# Reading a binder's interface with a halobacterial output domain

The target is a halobacterial output domain-containing protein from Halobacteriales, and the sequence used here may be just one domain of it.

Target sequence: MGGETLRRAGIRLEEASETVENGLISKRLARLADQCRSLADRDPDADQLARLETTIRSASRRLDGDVAVTVRRAGQDVVVYRDQRE

The site is mostly helical and rich in positive charge, with K27, R28, R31, R42, R51, R61 and R62 set among leucines, polar residues and a few acidic ones. A 93-residue minibinder faces it with its second and third helices.

Starting binder: SAIEREAAELEAEAEAALEELARSTARNPDERYELLDDLWPYFWQFDLYAARLLSSGGSRSRRERRRIRRRTRSIFRRLLRVERRLDREAKAA

Co-folded model of the target and the binder:
Amino acid sequence: MGGETLRRAGIRLEEASETVENGLISKRLARLADQCRSLADRDPDADQLARLETTIRSASRRLDGDVAVTVRRAGQDVVVYRDQRE
Amino acid sequence: SAIEREAAELEAEAEAALEELARSTARNPDERYELLDDLWPYFWQFDLYAARLLSSGGSRSRRERRRIRRRTRSIFRRLLRVERRLDREAKAA
């Protein structure tokens, strides 16, 4: 099982980072996208994935509208990936 | 060990950030978030390093592995606590 679901989460986070106007939030989202891509190649454990999902969800609380939905979907991709791994 | 040094350094930085934020009546919200956002990349590097050590096998005891996991969780929770405090303060302003 490859890291395709995590890479999709990273793509969503990168797109959100390019959409938001606040530079600090944009930077945080881009860093989370980088983390998703980094973990996609490394067979992350459940604790790493839980921490990543929690962090993505935390960032979404600073957002609203369509960009918040996009970020929440990236968090769901992480959960789906974790569940697929058992 | 190297992981314990990294954890201690990150905890010291988190503690300093928490102390600075507690005194932060002179700082605007963006400056406070910058302090926190600079710590997250260091945490992710630490998290990856810890996972590699835990997965490598080697001679680490169950007690040592539990200590590494607890330390990682503790640092993560501290960073989240700071972030949630900043979020509350920003909404109250």

All structures and binding outcomes here are computed predictions, not laboratory measurements. Every substitution is made in the binder, and each variant is compared with the working design, the best one so far.

## 1. D37→K

Does D37→K compromise predicted recognition of the target?

Yes, recognition is compromised. In helix 2, D37 has a hydrogen bond involving backbone with target R31, whereas lysine only grazes that residue. A positive charge probably sits poorly among the target's arginines.

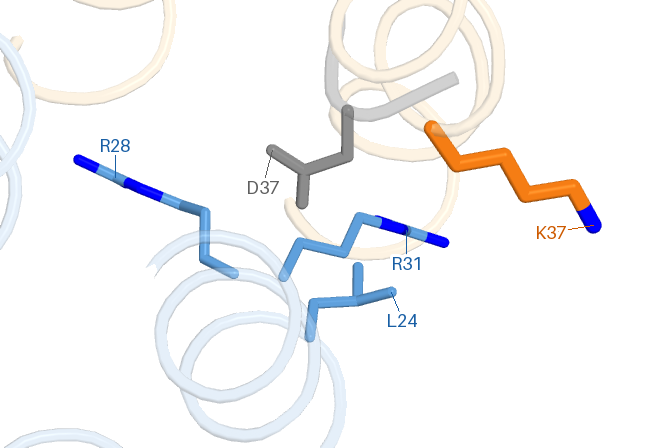
D37→K beside target L24, R28 and R31, with the old side chain gray, the new one orange and the target's residues blue. Throughout, dashed lines are the polar contacts of just the one model drawn; the text follows the consensus of the predictions, so the two can differ.

## 2. D47→R

Would D47→R be a step backward for this binder?

Yes, predicted binding worsens sharply. Binder D47, in helix 2, forms a salt bridge with target R51, and with arginine there the binder finds no reliable placement. The charge reversal likely turns attraction into repulsion.

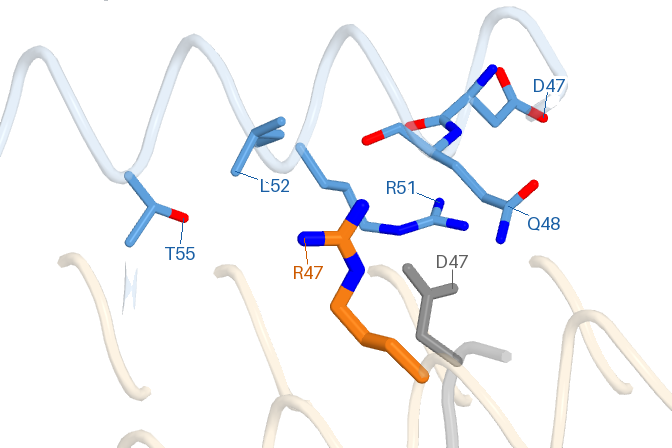
D47→R laid onto the earlier design's pose, near target D47, Q48, R51, L52 and T55.

## 3. Y33→F and F76→L

Is the variant with Y33→F and F76→L predicted to bind the target more strongly?

No, it appears to bind far more weakly. Y33 in helix 2 rests against target R62, and F76 in helix 3 against target R51 and T54. One loses a hydroxyl and the other its ring. The variant's position is uncertain, and neither substitution can be blamed separately.

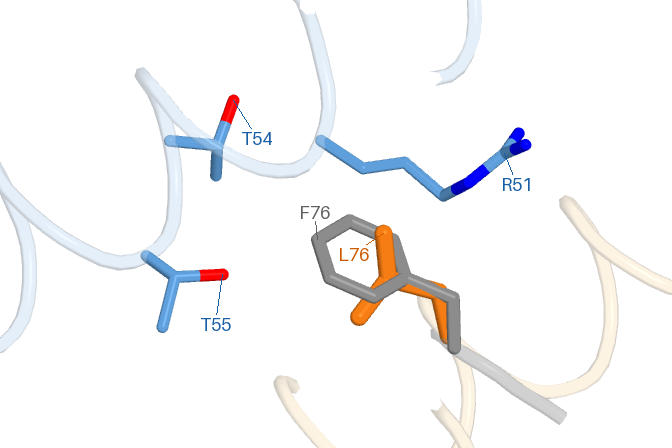
F76→L laid onto the earlier design's pose, near target R51, T54 and T55.

## 4. F76→I

Does F76→I compromise recognition in the prediction?

Yes, severely. The packing of F76 against target R51 and T54 gives way to a complex that cannot be modelled with confidence. Isoleucine is also hydrophobic, so the inference is that shape matters: a branched chain cannot stand in for a flat ring.

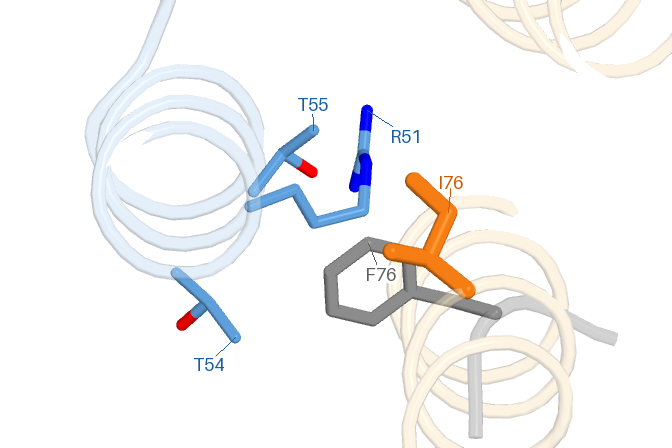
F76→I with target R51, T54 and T55.

## 5. E83→I

Would E83→I set this binder back?

Yes, predicted binding is much worse. From helix 3, E83 makes a salt bridge with target R28 and a hydrogen bond to target S58. Isoleucine can make neither, which probably explains why no dependable binding arrangement emerges.

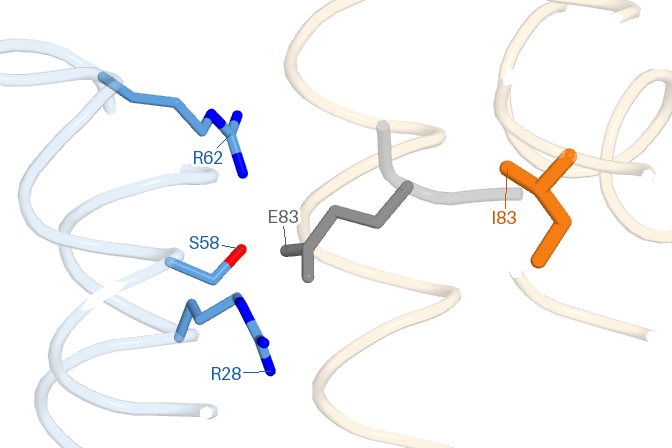
E83→I laid onto the earlier design's pose, near target R28, S58 and R62.

## 6. A51→D

Is the A51→D variant predicted to bind more strongly?

No, it appears to bind much more weakly. A51, in helix 2, nestles against target Q48. Aspartate keeps that contact but brings its negative charge close to target D45. Repulsion seems to outweigh the gains elsewhere, including salt bridges from binder D37 and E83 to target R62.

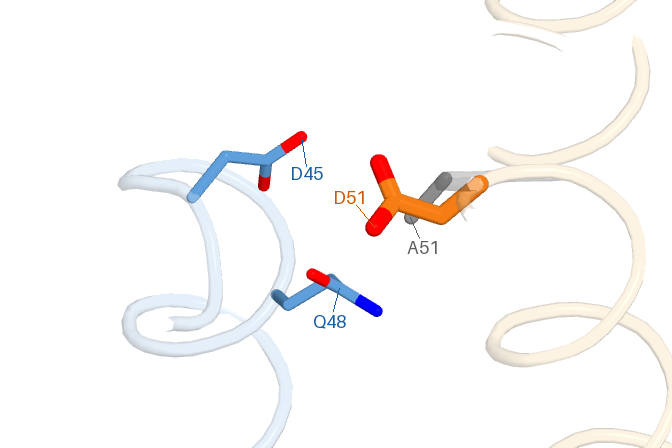
A51→D with target D45 and Q48.

## 7. W40→N and T72→D

Do W40→N and T72→D together compromise predicted recognition?

Yes, badly. W40 in helix 2 only brushes target T55, and T72 in helix 3 only brushes target R51, yet the variant cannot be placed reliably. Such light contacts do not explain the loss, and the two effects cannot be separated.

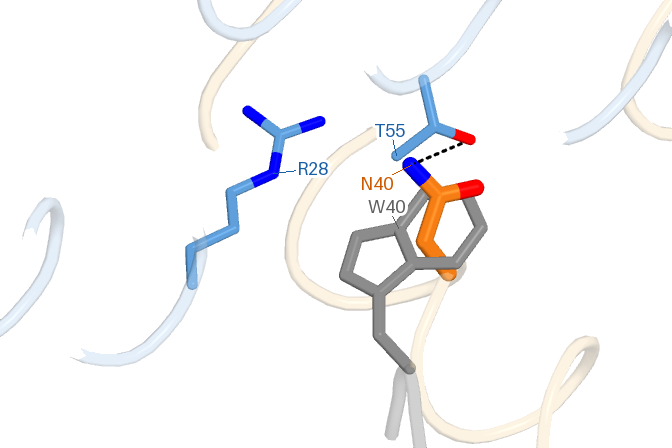
W40→N with target R28 and T55.

## 8. R62→P

Would R62→P be a step backward for this binder?

No, it is a predicted step forward. Binder position 62, early in helix 3, makes no lasting target contact with either residue, so contacts do not explain the gain. Proline may steady the start of the helix, or shedding a positive charge may help. The working design now carries P62.

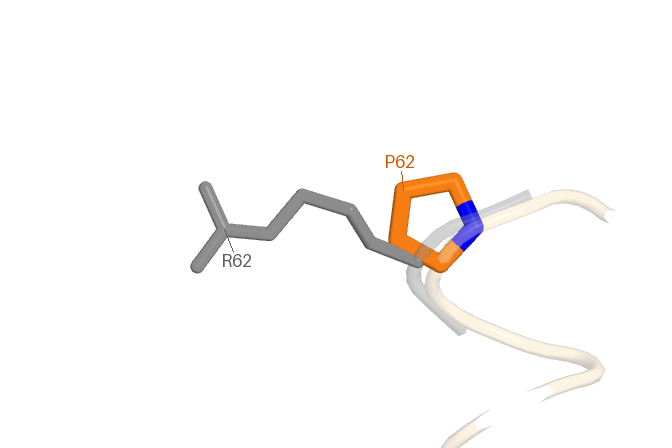
R62→P in the binder, with no target residue close enough to be drawn.

## 9. P41→D

Is the P41→D variant predicted to bind more strongly?

No, it appears to bind more weakly. Proline and aspartate both lie against target R31, so the contacts leave this unexplained. Proline's ring may fit better, or may shape helix 2 in a useful way.

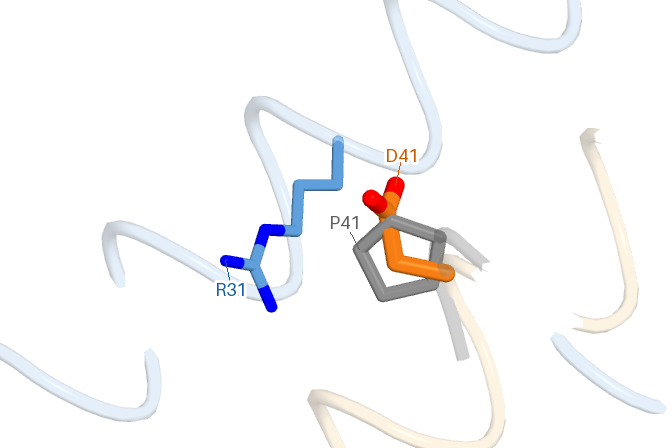
P41→D with target R31.

## 10. A51→D and F76→L

Does combining A51→D with F76→L compromise predicted recognition?

Yes, greatly. The original residues meet target Q48, R51 and T54, while the variant has no convincing placement. A51→D was already very costly alone, so this says little about leucine at position 76.

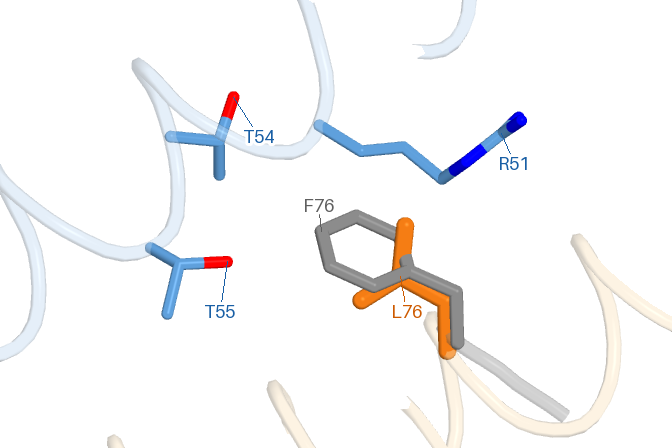
F76→L laid onto the earlier design's pose, near target R51, T54 and T55.

## 11. A26→S and L48→N

Would A26→S with L48→N be a step backward?

No, the prediction is a step forward. In helix 2, N48 keeps leucine's packing against target R42 and adds a hydrogen bond to target Q48. Binder D47 also gains a hydrogen bond to that glutamine, and binder W44 now reaches target L52.

Position 26, in a loop, has no consistent target contact before or after. The new polar network is a plausible cause, though neither substitution is tested alone. Both join P62 in the working design.

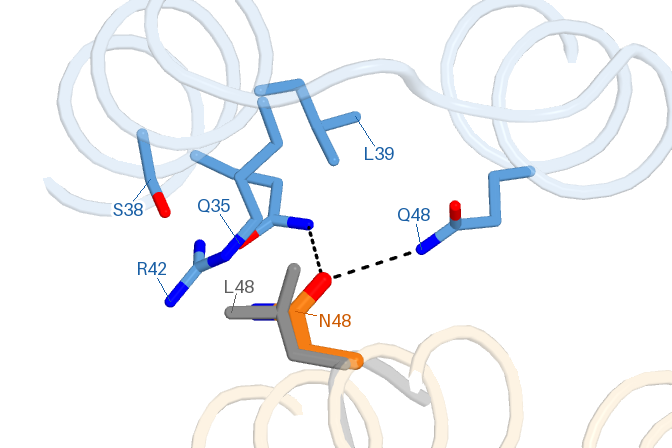
L48→N with target Q35, S38, L39, R42 and Q48.

## 12. W44→E and D87→F

Is the variant with W44→E and D87→F predicted to bind more strongly?

No, it appears to bind more weakly. W44 in helix 2 spans target Q35, R51, L52 and T55, while glutamate retains only Q35. In helix 3, D87 skims target R61 and R62, while phenylalanine meets target L24, I25, R28 and R62.

The binder shifts: its D30 and E34 leave target L24, and its Y33 trades target R62 for L24 and K27. Either substitution could be responsible.

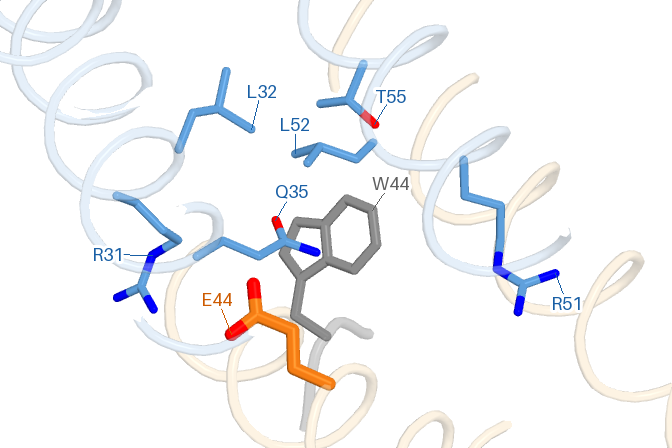
W44→E with target R31, L32, Q35, R51, L52 and T55.

## 13. P41→D

Does P41→D compromise predicted recognition now that the working design includes S26 and N48?

Yes, recognition suffers again. Aspartate preserves the packing against target R31, but binder D38 loses its salt bridge with target K27. The substitution may disturb this stretch of helix 2.

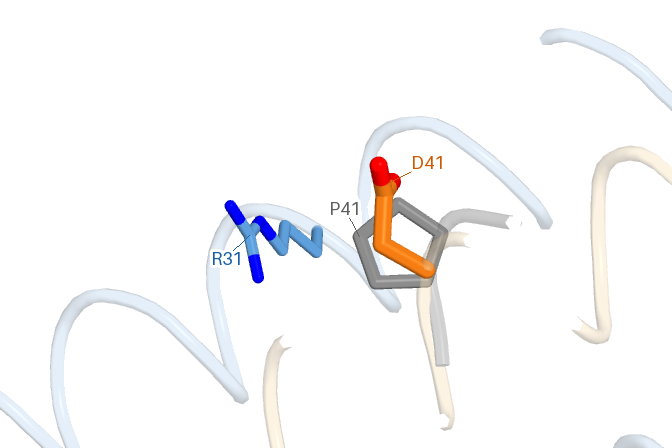
P41→D beside target R31.

## 14. Q45→T and T72→V

Would Q45→T with T72→V be a step backward?

No, in the prediction it is more like standing still. Position 45, in helix 2, has no persistent target contact with either residue. Valine at 72 settles against target R51, which threonine hardly reaches, but the pair brings no clear benefit and is not kept.

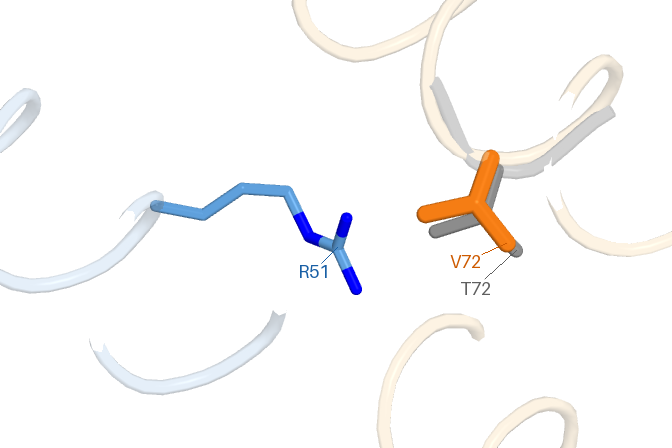
T72→V with target R51.

## 15. D87→F

Is the variant with D87→F alone predicted to bind more strongly?

No, it appears to bind more weakly. Phenylalanine replaces a glancing contact with target R61 and R62 by packing against R62. Binder D37 switches a salt bridge from target R62 to R31, while binder W44 and L80 lose contact with target L52 and T54, respectively. The ring may displace useful contacts, and a charge suited to the nearby arginines is gone.

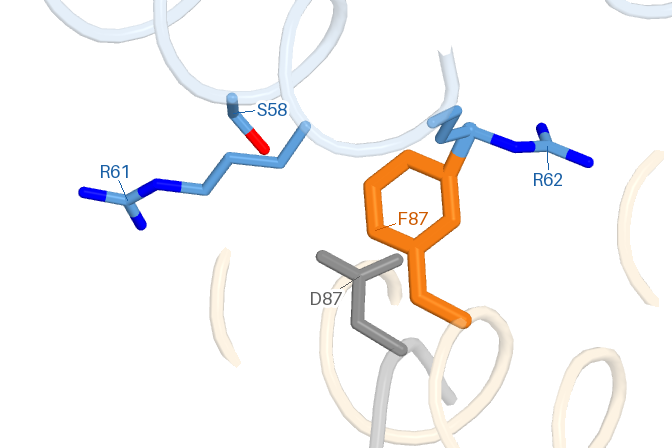
D87→F with target S58, R61 and R62.

## 16. F76→H and D87→F

Do F76→H and D87→F together compromise predicted recognition?

Yes, heavily. H76 keeps the packing against target R51 and T54 and adds a hydrogen bond to target T55, while F87 lies against target R61 and R62. However, binder D37 loses salt bridges with target R28 and R62, and binder D47 loses its hydrogen bond to target Q48. These losses may explain a drop larger than with D87→F alone.

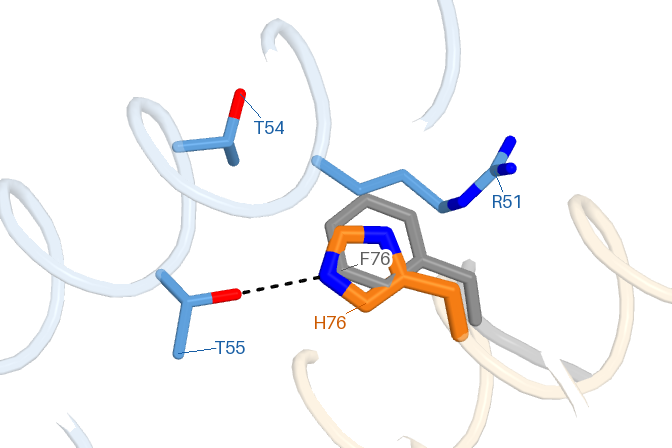
F76→H with target R51, T54 and T55.

## 17. P41→D and F76→H

Would P41→D with F76→H be a step backward?

Yes, predicted binding worsens. D41 now adds a salt bridge to its packing against target R31. H76 retains the old contacts and hydrogen bonds to target T55, and binder T72 meets target R51. Yet binder D37 and D38 lose salt bridges with target R62 and K27, respectively. The outcome resembles that of P41→D alone.

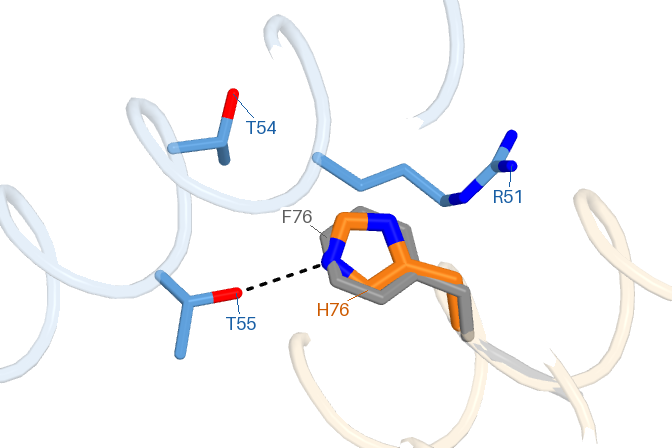
F76→H beside target R51, T54 and T55.

## 18. A51→S and E64→D

Is the variant with A51→S and E64→D predicted to bind more strongly?

No, it appears comparable. Serine stays against target Q48 and adds hydrogen bonds to it and to target D45. Position 64, in helix 3, has no stable target contact either way. Serine's tolerance here suggests that aspartate's problem at 51 is its charge. The working design stays unchanged.

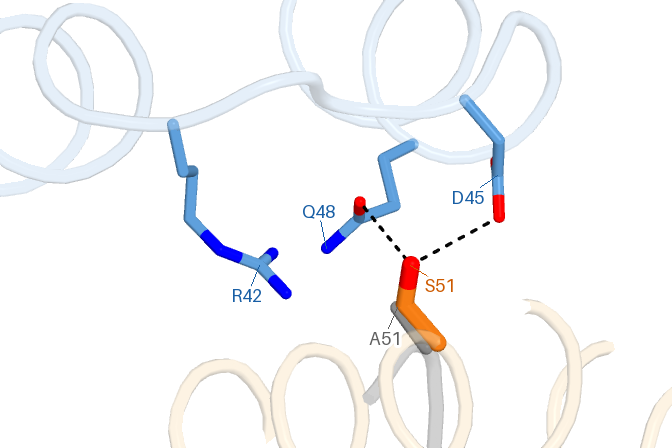
A51→S with target R42, D45 and Q48.

## 19. F76→H

Does F76→H on its own compromise predicted recognition?

No, recognition is essentially unaffected. Histidine maintains the packing against target R51 and T54 and adds a hydrogen bond to target T55. Binder T72 gains contact with target R51, while binder L80 loses target T54. A flat ring seems to be what this position needs, though histidine offers no advantage and F76 stays.

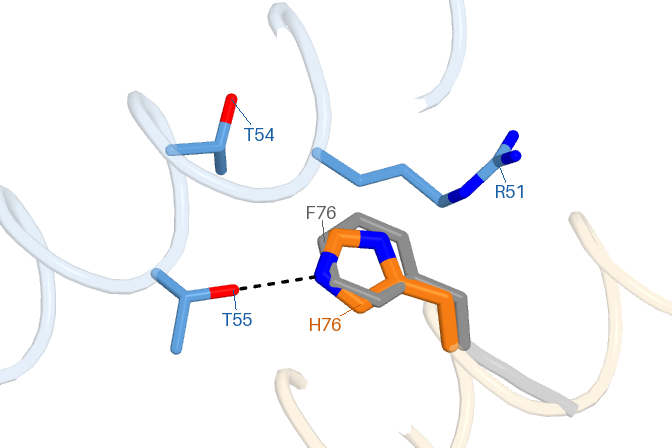
F76→H near target R51, T54 and T55.

## What this target wants

The best design overall carries A26→S, L48→N and R62→P. It is predicted to bind better than the starting binder, with a confidently modelled interface.

Final binder: SAIEREAAELEAEAEAALEELARSTSRNPDERYELLDDLWPYFWQFDNYAARLLSSGGSRSPRERRRIRRRTRSIFRRLLRVERRLDREAKAA

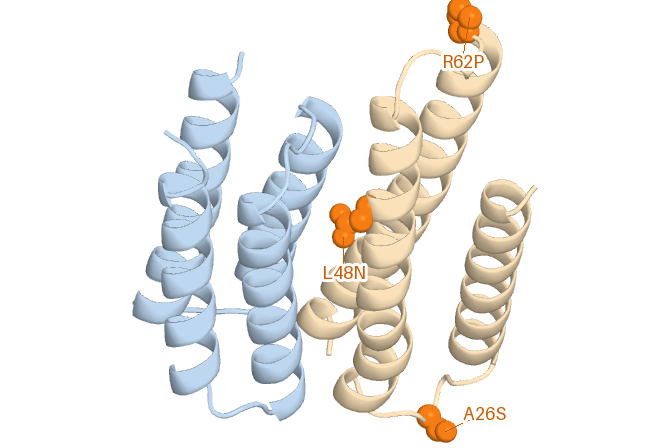
The whole final complex, with the target pale blue, the binder pale orange and the side chains that differ from the start as orange spheres.

The predictions favor acidic binder residues that pair with the target's positive charges: D47 with R51, E83 with R28, and D37 with R28 and R62. Binder D38 adds salt bridges to target K27 and R31, though it is never varied.

They also favor a flat ring at binder position 76, against target R51 and T54, and proline at 41, against target R31. Binder W44 makes broad contact, but its contribution is not isolated. Near target Q48, the preference is for a small, uncharged residue at 51 and for asparagine at 48, introduced together with S26. Away from the interface, proline at binder position 62 helps.

The predictions argue against positive charge at binder positions 37 and 47, isoleucine at 76 or 83, phenylalanine at 87, and aspartate at 41 or 51. Even on this arginine-rich surface, an added acid or an extra contact does not guarantee stronger predicted binding.